# Mutations in a nanobody designed against zebrafish Band 4.1-like protein 4

The target was Band 4.1-like protein 4 (epb41l4a) from Danio rerio.

Target sequence: FYCEVLLLDESKLILTTQQQGIKKSTRGSVVLDYVFSHVNLAETEYFGVRYCDRSHQTFWLDPSKTLAEHKDLIATGPPYTLYFGVKFYAEDPGKLKEEITRYQFFLQVKQDVLQGRLPCAFNISAQLAALAIQSELGDYDPYKHTAGYVSEYRFVPDQKEDLEDSIEQIHKTLLGQVPAEAENNYLAIAKTLEMYGVDLHPVFGEKQAEYFLGLTPVGVVVYKNKTQVGKYFWPRITKVYFKETQFELRVLGRDCNETSFFFDAASKTACKNLWKCCVEHHTFFRMPE

Starting nanobody, numbered sequentially rather than by an antibody scheme: ELQLVESGGGLVQAGGSLTVSCAASGFTFSDYAMGWSRQAPGKERELVAGITSGGYTYYADTVKGRFTISRDNAKNTLYLQMNSLKPEDTAMYYCAAGDEGTYVIHPSEYDYWGQGTQVTVSG

Computed backbone of the complex, before any changes:
């Protein structure tokens, strides 16, 4: 057994039979514990390890199953590639107890912005990128940071010169912010964005109309043509059900009447994964603190 | 045929603890979602706790922090550990089962029920 776990700082953790005794009979929790120890996390409940199948669908490694029971993972290797990341996005990352936890959230959200999963308007993009530069480079220094220095870094998917100029001007205003402070300020802004912590799943409605279900810290959001067309908070969700490719979400309205929404996933595997992720979100965000 | 048989009910003092069990037969237990519901005299049946086929648990607000649902797939048995019991917890407790895809808050959505075990909390 040979796998690479890609971490959020772009480094790798190599796990093998020879070094850690990892076998196909090993449970996912053991792999997770190696990763959590490596990055020094105590607040591990927010995090997981994911993998991609040959069809580019993503799944979370199940801590209670053996690696052999992850059939779509086993089919991809050896070698195997795993991705460490935030599974459950805290509504307020500033309330996370440990700085190392907030740092990992910062790295994840920075990646979400860079890869376009967390869209930002121009002004917000400039603020976030300036805070990321402050964390990485420290205070603006005209002897180190010559004209065009921002262009050496990537913060957003479509990074043009006018954005880079704005980033530089904001960086000059951040003198004295230490890395942890800049990272916390980054998260304080990012948590307010619409797509913060949204796990999107493609589904089909009536007449095979395309929708996305977004699993979020507050509930399930339904999107059509990138527009929110429904939002159902976790406390109002009374049923999450799947059979074959059909997914059912039942919600309790303010009038105490229940309404069921039905969607089809592209495959049985996609449907079960959507269901599992939805149940996991409901369980996590309904737990007493 | 699918059968659910509850046991372990009884009389207990307020503040006390009790465990109820549900023995299941006639189906592949590990493929089913399981739950506990309860019904007090003159009241509607309400969900107490549920556990999915994959082991994810959820609880009614009235029992969170006091009750724990668990399952032993090797013994085909569902458990409910009830701590810090109150007189309001007095009810007939029913075991319930639904197919693999079931995650529900309302008891009417389960396909199968047991006959119940009485829990009475005095004082």
């Amino acid at each position: 057994f040979y796998c690479e776990v890609l971490l959020l700082d772009e480094s790798k953790l190599i796990l093998t039979t020879q070094q850690q005794g990892i076998k196909k009979s090993t449970r996912g929790s053991v792999v997770l514990d190696y990763v959590f120890s490596h990055v020094n996390l105590a607040e591990t409940e927010y995090f997981g390890v994911r993998y991609c199948d040959r069809s580019h669908q993503t799944f979370w490694l199940d801590p209670s199953k053996t690696l052999a029971e992850h059939k779509d993972l086993i089919a991809t290797g050896p070698p195997y590639t795993l991705y460490f990341g935030v599974k459950f996005y805290a509504e307020d990352p500033g309330k996370l107890k440990e700085e190392i936890t907030r740092y990992q959230f910062f790295l994840q959200v920075k990646q979400d912005v860079l890869q376009g999963r967390l869209p930002c308007a121009f002004n917000i993009s400039a603020q976030l990128a300036a805070l990321a530069i402050q964390s990485e480079l420290g205070d603006y220094d005209p002897y180190k940071h010559t004209a065009g220095y921002v262009s050496e870094y990537r913060f957003v998917p479509d990074q043009k010169e006018d954005l880079e100029d704005s980033i530089e001007q904001i960086h000059k205003t951040l003198l004295g912010q230490v890395p942890a402070e800049a990272e916390n300020n980054y998260l304080a802004i990012a948590k307010t964005l619409e797509m913060y912590g949204v796990d999107l799943h493609p589904v089909f409605g009536e007449k095979q109309a395309e929708y996305f279900l977004g699993l979020t810290p507050v509930g399930v959001v339904v999107y059509k043509n990138k527009t929110q067309v429904g939002k159902y908070f976790w406390p109002r969700i009374t049923k999450v059900y799947f059979k074959e490719t059909q997914f059912e979400l039942r919600v309790l309205g303010r009038d105490c009447n229940e309404t069921s929404f039905f969607f089809d996933a592209a495959s049985k595997t996609a449907c079960k994964n959507l269901w599992k992720c939805c149940v996991e979100h409901h369980t996590f965000f309904r737990m007493p603190e | 045929e699918l059968q659910l048989v509850e046991s372990g009910g009884g009389l207990v003092q307020a503040g006390g603890s009790l465990t109820v069990s549900c023995a299941a037969s006639g189906f592949t237990f590990s493929d089913y979602a399981m739950g506990w519901s309860r019904q007090a005299p003159g009241k509607e049946r309400e969900l107490v706790a549920g556990i999915t086929s994959g082991g994810y648990t959820y609880y009614a607000d009235t029992v969170k922090g006091r009750f724990t649902i668990s399952r032993d797939n090797a013994k085909n048995t569902l458990y409910l550990q009830m701590n810090s019991l109150k007189p309001e917890d007095t009810a007939m407790y029913y075991c319930a089962a639904g197919d693999e895809g079931t995650y529900v808050i309302h008891p009417s959505e389960y396909d199968y029920w047991g006959q119940g075990t009485q829990v009475t909390v005095s004082g």

All structures and effects described here came from computational prediction and may not reflect real binding.

## 1. D99V, G101M and Y103S

The first mutant changed three CDR3 residues. Binder D99 had hydrogen-bonded to target Y241, and the G101 backbone to target F242 and W275. Binder Y103 had paired its backbone with target V240, lain against V279 and H282, and hydrogen-bonded to H282 and T283.

Predicted binding was far worse than that of the starting design, which remained the running best. The mutant could not be placed reliably on the target. Lost side-chain contacts or crowding at position 101 could have been responsible, but the mutations were not tested separately.

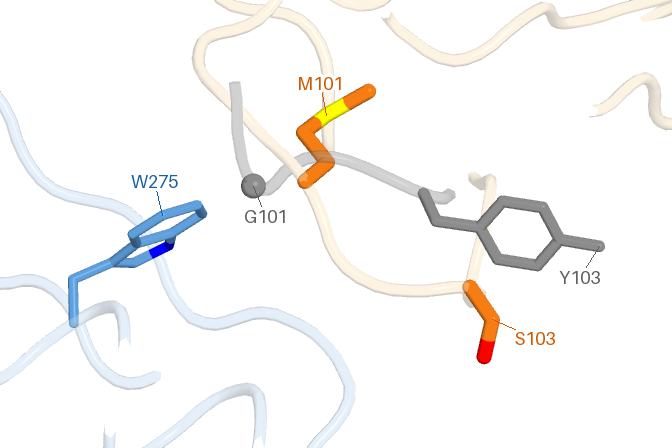
Y103S and G101M near target W275, with the old binder overlaid on the new pose, old side chains in gray, new ones in orange and the target in blue. Dashes in these pictures mark polar contacts in a single prediction; the discussion ignores those that don't recur across predictions.

## 2. G54S, V104T and S108E

Binder V104 had rested against target K239, while G54 in CDR2 and S108 in CDR3 had made no lasting contact.

Together, the mutations were predicted to boost binding greatly, and this mutant became the running best. T104 stayed against K239 and added a hydrogen bond to the backbone of target T238, and binder H106 gained one to target E258. S54 and E108 did not engage the target. Threonine resembles valine in shape but offers a hydroxyl to the neighboring strand, making it a plausible, though unisolated, source of the gain.

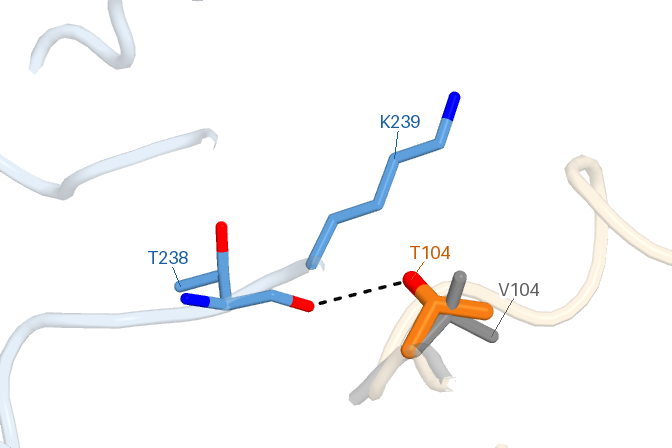
V104T beside target T238 and K239.

## 3. E100F

In CDR3, E100 had formed a salt bridge with target K272 and touched target F242.

Relative to the running best, E100F weakened the modelled association and was dropped. The ring contacted target F242, K272 and W275, but the salt bridge was gone. Binder G101 also lost its backbone bond to F242, and binder T52 its contact with W275. The added nonpolar surface apparently did not compensate for the lost charge pair and disturbed strand pairing.

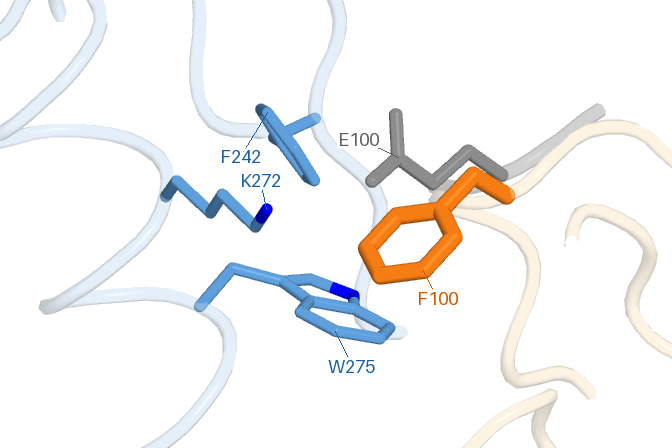
E100F among target F242, K272 and W275.

## 4. G50A

G50, in CDR2, had no persistent contact with the target.

G50A left predicted binding essentially where it was and was not kept. Alanine did not reach the target either, which probably explained the result. Contacts gained elsewhere, including binder Y58 against target R286, brought no evident benefit.

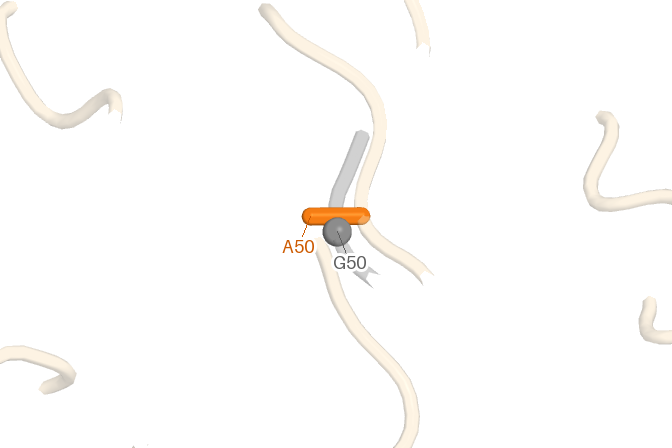
G50A, with no target residue near enough to be drawn.

## 5. S54E

The CDR2 serine introduced in mutant 2 had found no stable partner on the target.

With S54E, binding was expected to be better, and the mutant became the running best. E54 formed salt bridges with target K65, K272 and K276 and leaned on W275. The longer, negatively charged side chain reached a lysine cluster whose attraction presumably outweighed repulsion from nearby target D62.

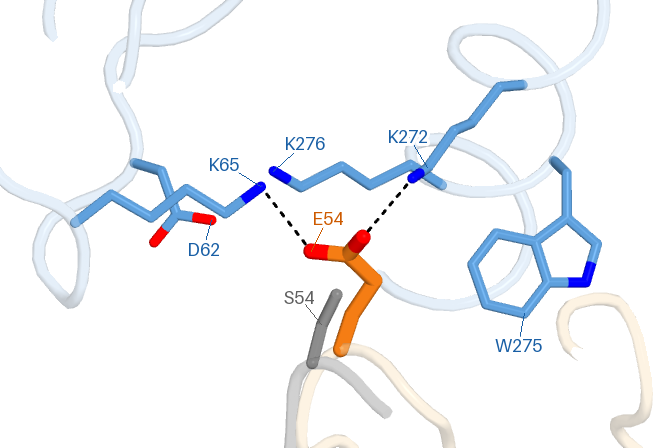
S54E with target D62, K65, K272, W275 and K276.

## 6. G55R and K64E

G55 in CDR2 had not engaged the target. Framework residue K64 had touched target P288 and sat near the like charge of target R286.

Computed binding was on par with that of the running best, and neither mutation was retained. Neither new residue held a contact, although binder E54 settled against target K272 and the binder Y59 backbone bonded to R286. Any relief of charge repulsion seemed to be small or offset.

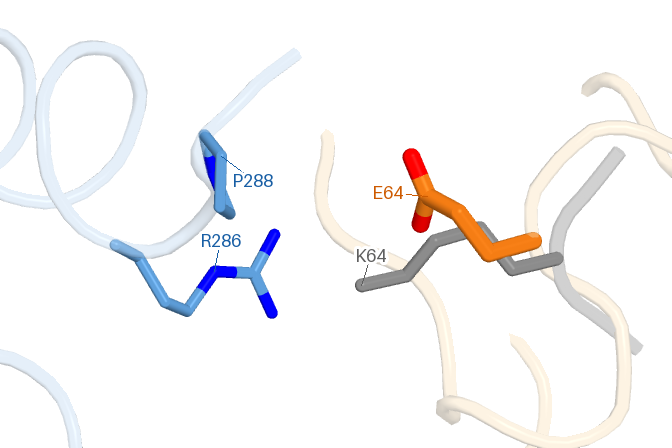
K64E near target R286 and P288.

## 7. Y56N and G101F

Y56 in CDR2 had lain along target helix residues K276, V279 and E280, hydrogen-bonding to the last. G101 in CDR3 had bonded through its backbone to target F242 and W275.

The pair sharply reduced predicted binding and was discarded. No dependable binding geometry emerged. As in mutant 1, a bulky residue had replaced G101, suggesting that this closely approaching backbone left little room for a side chain. Both mutants, however, carried other changes.

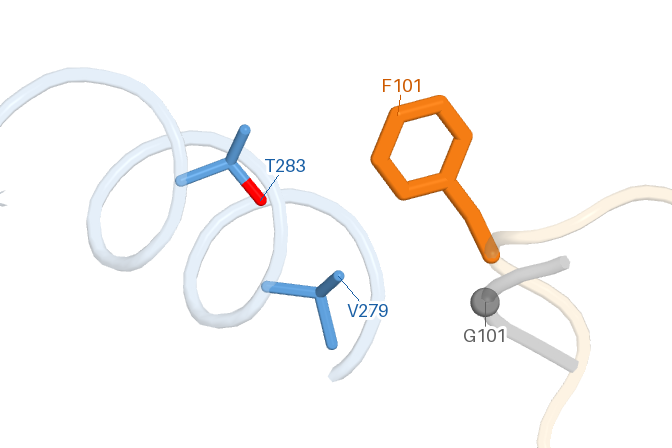
G101F near target V279 and T283, with the old binder overlaid on the new pose.

## 8. E54S and I105V

Binder E54 had bridged target K65, K272 and K276. I105 in CDR3 had contacted target T238 and shared a backbone hydrogen bond with it.

The mutations slightly weakened the predicted association, so the running best stood. V105 preserved both interactions with T238, whereas S54 gave up the salt bridges and the contact with target W275. Removal of the glutamate was the likelier cause, in agreement with mutant 5.

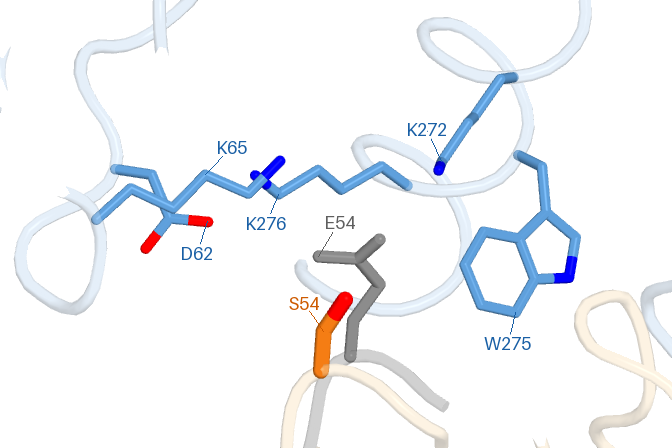
E54S with target D62, K65, K272, W275 and K276.

## 9. G50M and Y56A

Both mutations lay in CDR2, where G50 had no regular partner and Y56 had covered target K276, V279 and E280.

This combination improved predicted binding slightly and became the running best. A56 only grazed target V279 and T283, M50 made no lasting contact, and binder E54 gained close contact with target K272. These contacts did not clearly explain the gain, but the tyrosine and its hydrogen bond to E280 appeared dispensable alongside M50.

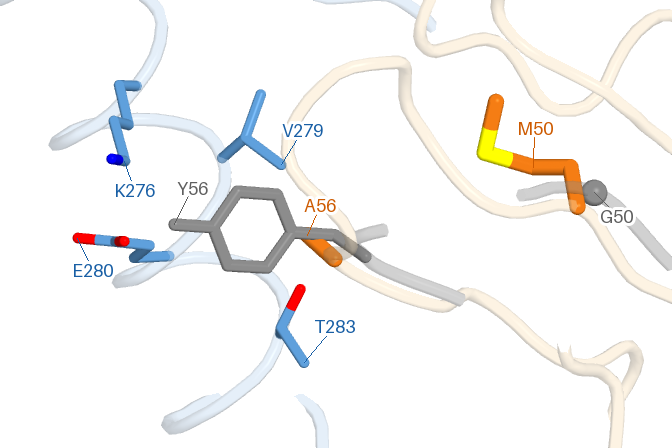
Y56A and G50M with target K276, V279, E280 and T283.

## 10. K64E and A96V

Binder K64 still lay against target P288 and near R286, while A96, at the base of CDR3, had no target partner.

With both mutations, binding was expected to be comparable, and the running best was unchanged. E64 touched target M287, and V96 stayed off the interface. Charge reversal again brought no net gain, suggesting that proximity to R286 cost the lysine little.

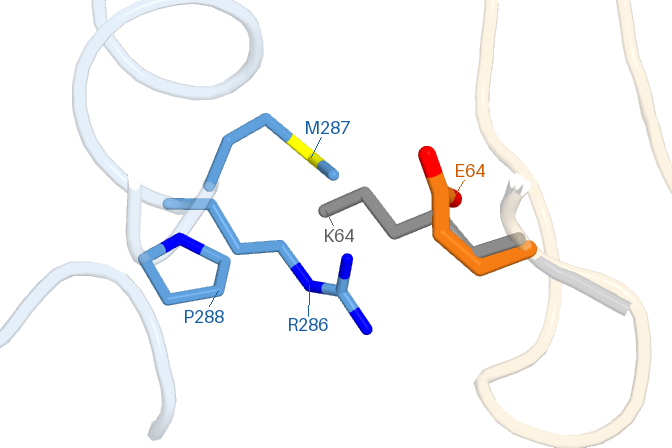
K64E beside target R286, M287 and P288.

## 11. M50L, A56G and K64S

In the binder, M50 had held no target contact, A56 had brushed target V279 and T283, and K64 had adjoined target R286 and P288.

Modelled binding roughly matched that of the running best, and the mutant was set aside. G56 retained a marginal contact with V279, while L50 and S64 had no stable partners. These positions seemed to tolerate such changes because they contributed little directly.

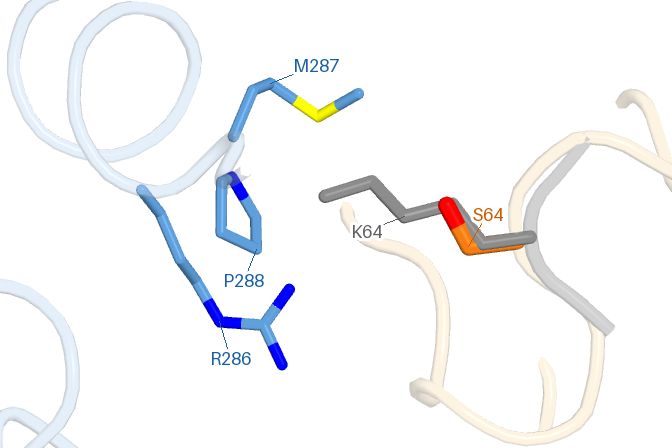
K64S near target R286, M287 and P288.

## 12. D99I and I105Y

These CDR3 residues had gripped the same target strand, D99 by a hydrogen bond to Y241 and I105 by backbone pairing and close contact with T238.

The mutations greatly reduced computed binding and were rejected. The binder's position became too uncertain to assign contacts. Isoleucine could not supply aspartate's side-chain hydrogen bond, as was true of valine in mutant 1, and tyrosine may have been too large where isoleucine and valine had fitted. Either change could have caused the loss.

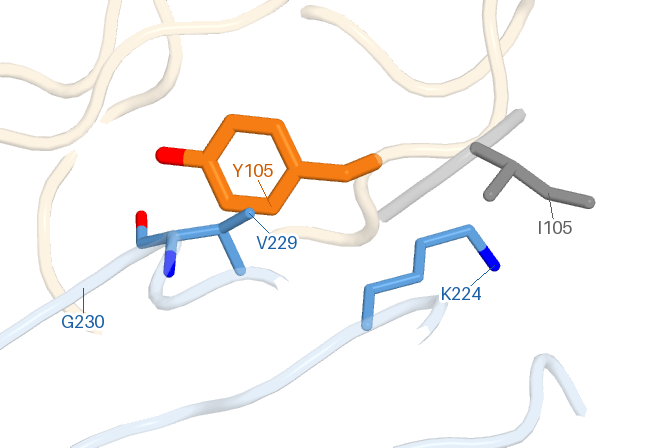
I105Y near target K224, V229 and G230, with the old binder overlaid on the new pose.

## 13. S53T, G55R and K64S

In CDR2, S53 had lightly touched target W275 and G55 had been unengaged. Framework K64 had sat by target R286 and P288.

Relative to the running best, the predicted association was little altered, and the mutations were not adopted. T53 still only skimmed W275, and R55 just reached target S64. The binder's own S64 held no contact, and binder E54 lost its close fit against target K272. The new contacts were probably too slight to matter.

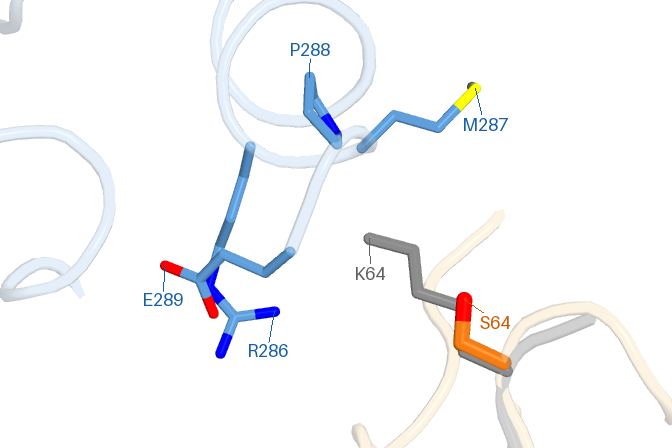
K64S near target R286, M287, P288 and E289.

## 14. G55R, K64S and E108D

Of these binder residues, only K64 had consistently touched the target, at P288.

The mutations did not appreciably move predicted binding, and the running best was retained. Binder R55 grazed target S64, binder S64 grazed target M287, and D108 in CDR3 remained unpaired. All three positions appeared peripheral.

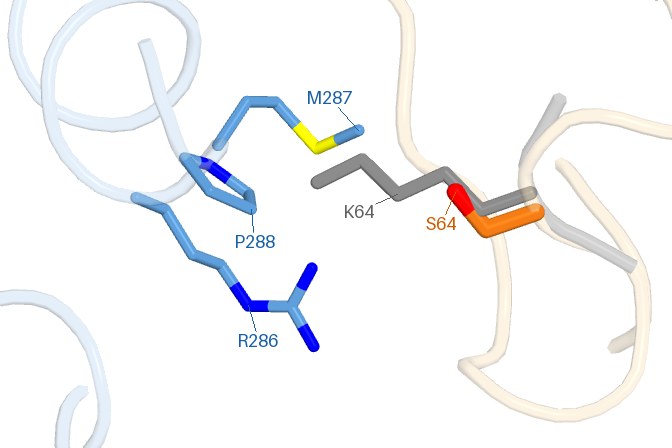
K64S with target R286, M287 and P288.

## Final design and target preferences

Mutant 9 was the best design overall, with predicted binding far better than at the start. It carried G50M, G54E (by way of serine), Y56A, V104T and S108E, and its interface was modelled with confidence.

Final sequence: ELQLVESGGGLVQAGGSLTVSCAASGFTFSDYAMGWSRQAPGKERELVAMITSEGATYYADTVKGRFTISRDNAKNTLYLQMNSLKPEDTAMYYCAAGDEGTYTIHPEEYDYWGQGTQVTVSG

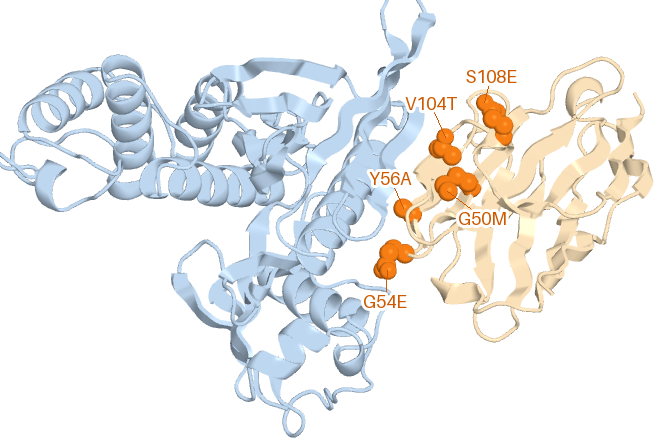
The final complex, with the target in pale blue, the binder in pale orange and side chains differing from the start as orange spheres.

The predictions favored a CDR3 that paired with the target strand from T238 to F242 through the backbones of binder G101, Y103 and I105. The preferred loop held aspartate at 99 for target Y241, glycine at 101, tyrosine at 103 against target V279 and H282, threonine at 104 for the target T238 backbone, and a branched aliphatic residue at 105.

They also favored acidic side chains facing the target's basic ones: binder E54 toward K65, K272 and K276, and binder E100 toward K272. Single mutations supported both choices. Salt bridges from binder E109 to target K239 and R250, and from binder D61 to target R286, were present but untested.

The changes tried at binder positions 50, 53, 55, 64 and 96 made little predicted difference, and position 56 did not require an aromatic ring. The predictions argued against giving up the negative charge at 54 or 100. On the evidence of combined mutations only, they also disfavored bulky residues at 101 or 105, a nonpolar residue at 99 and a small one at 103.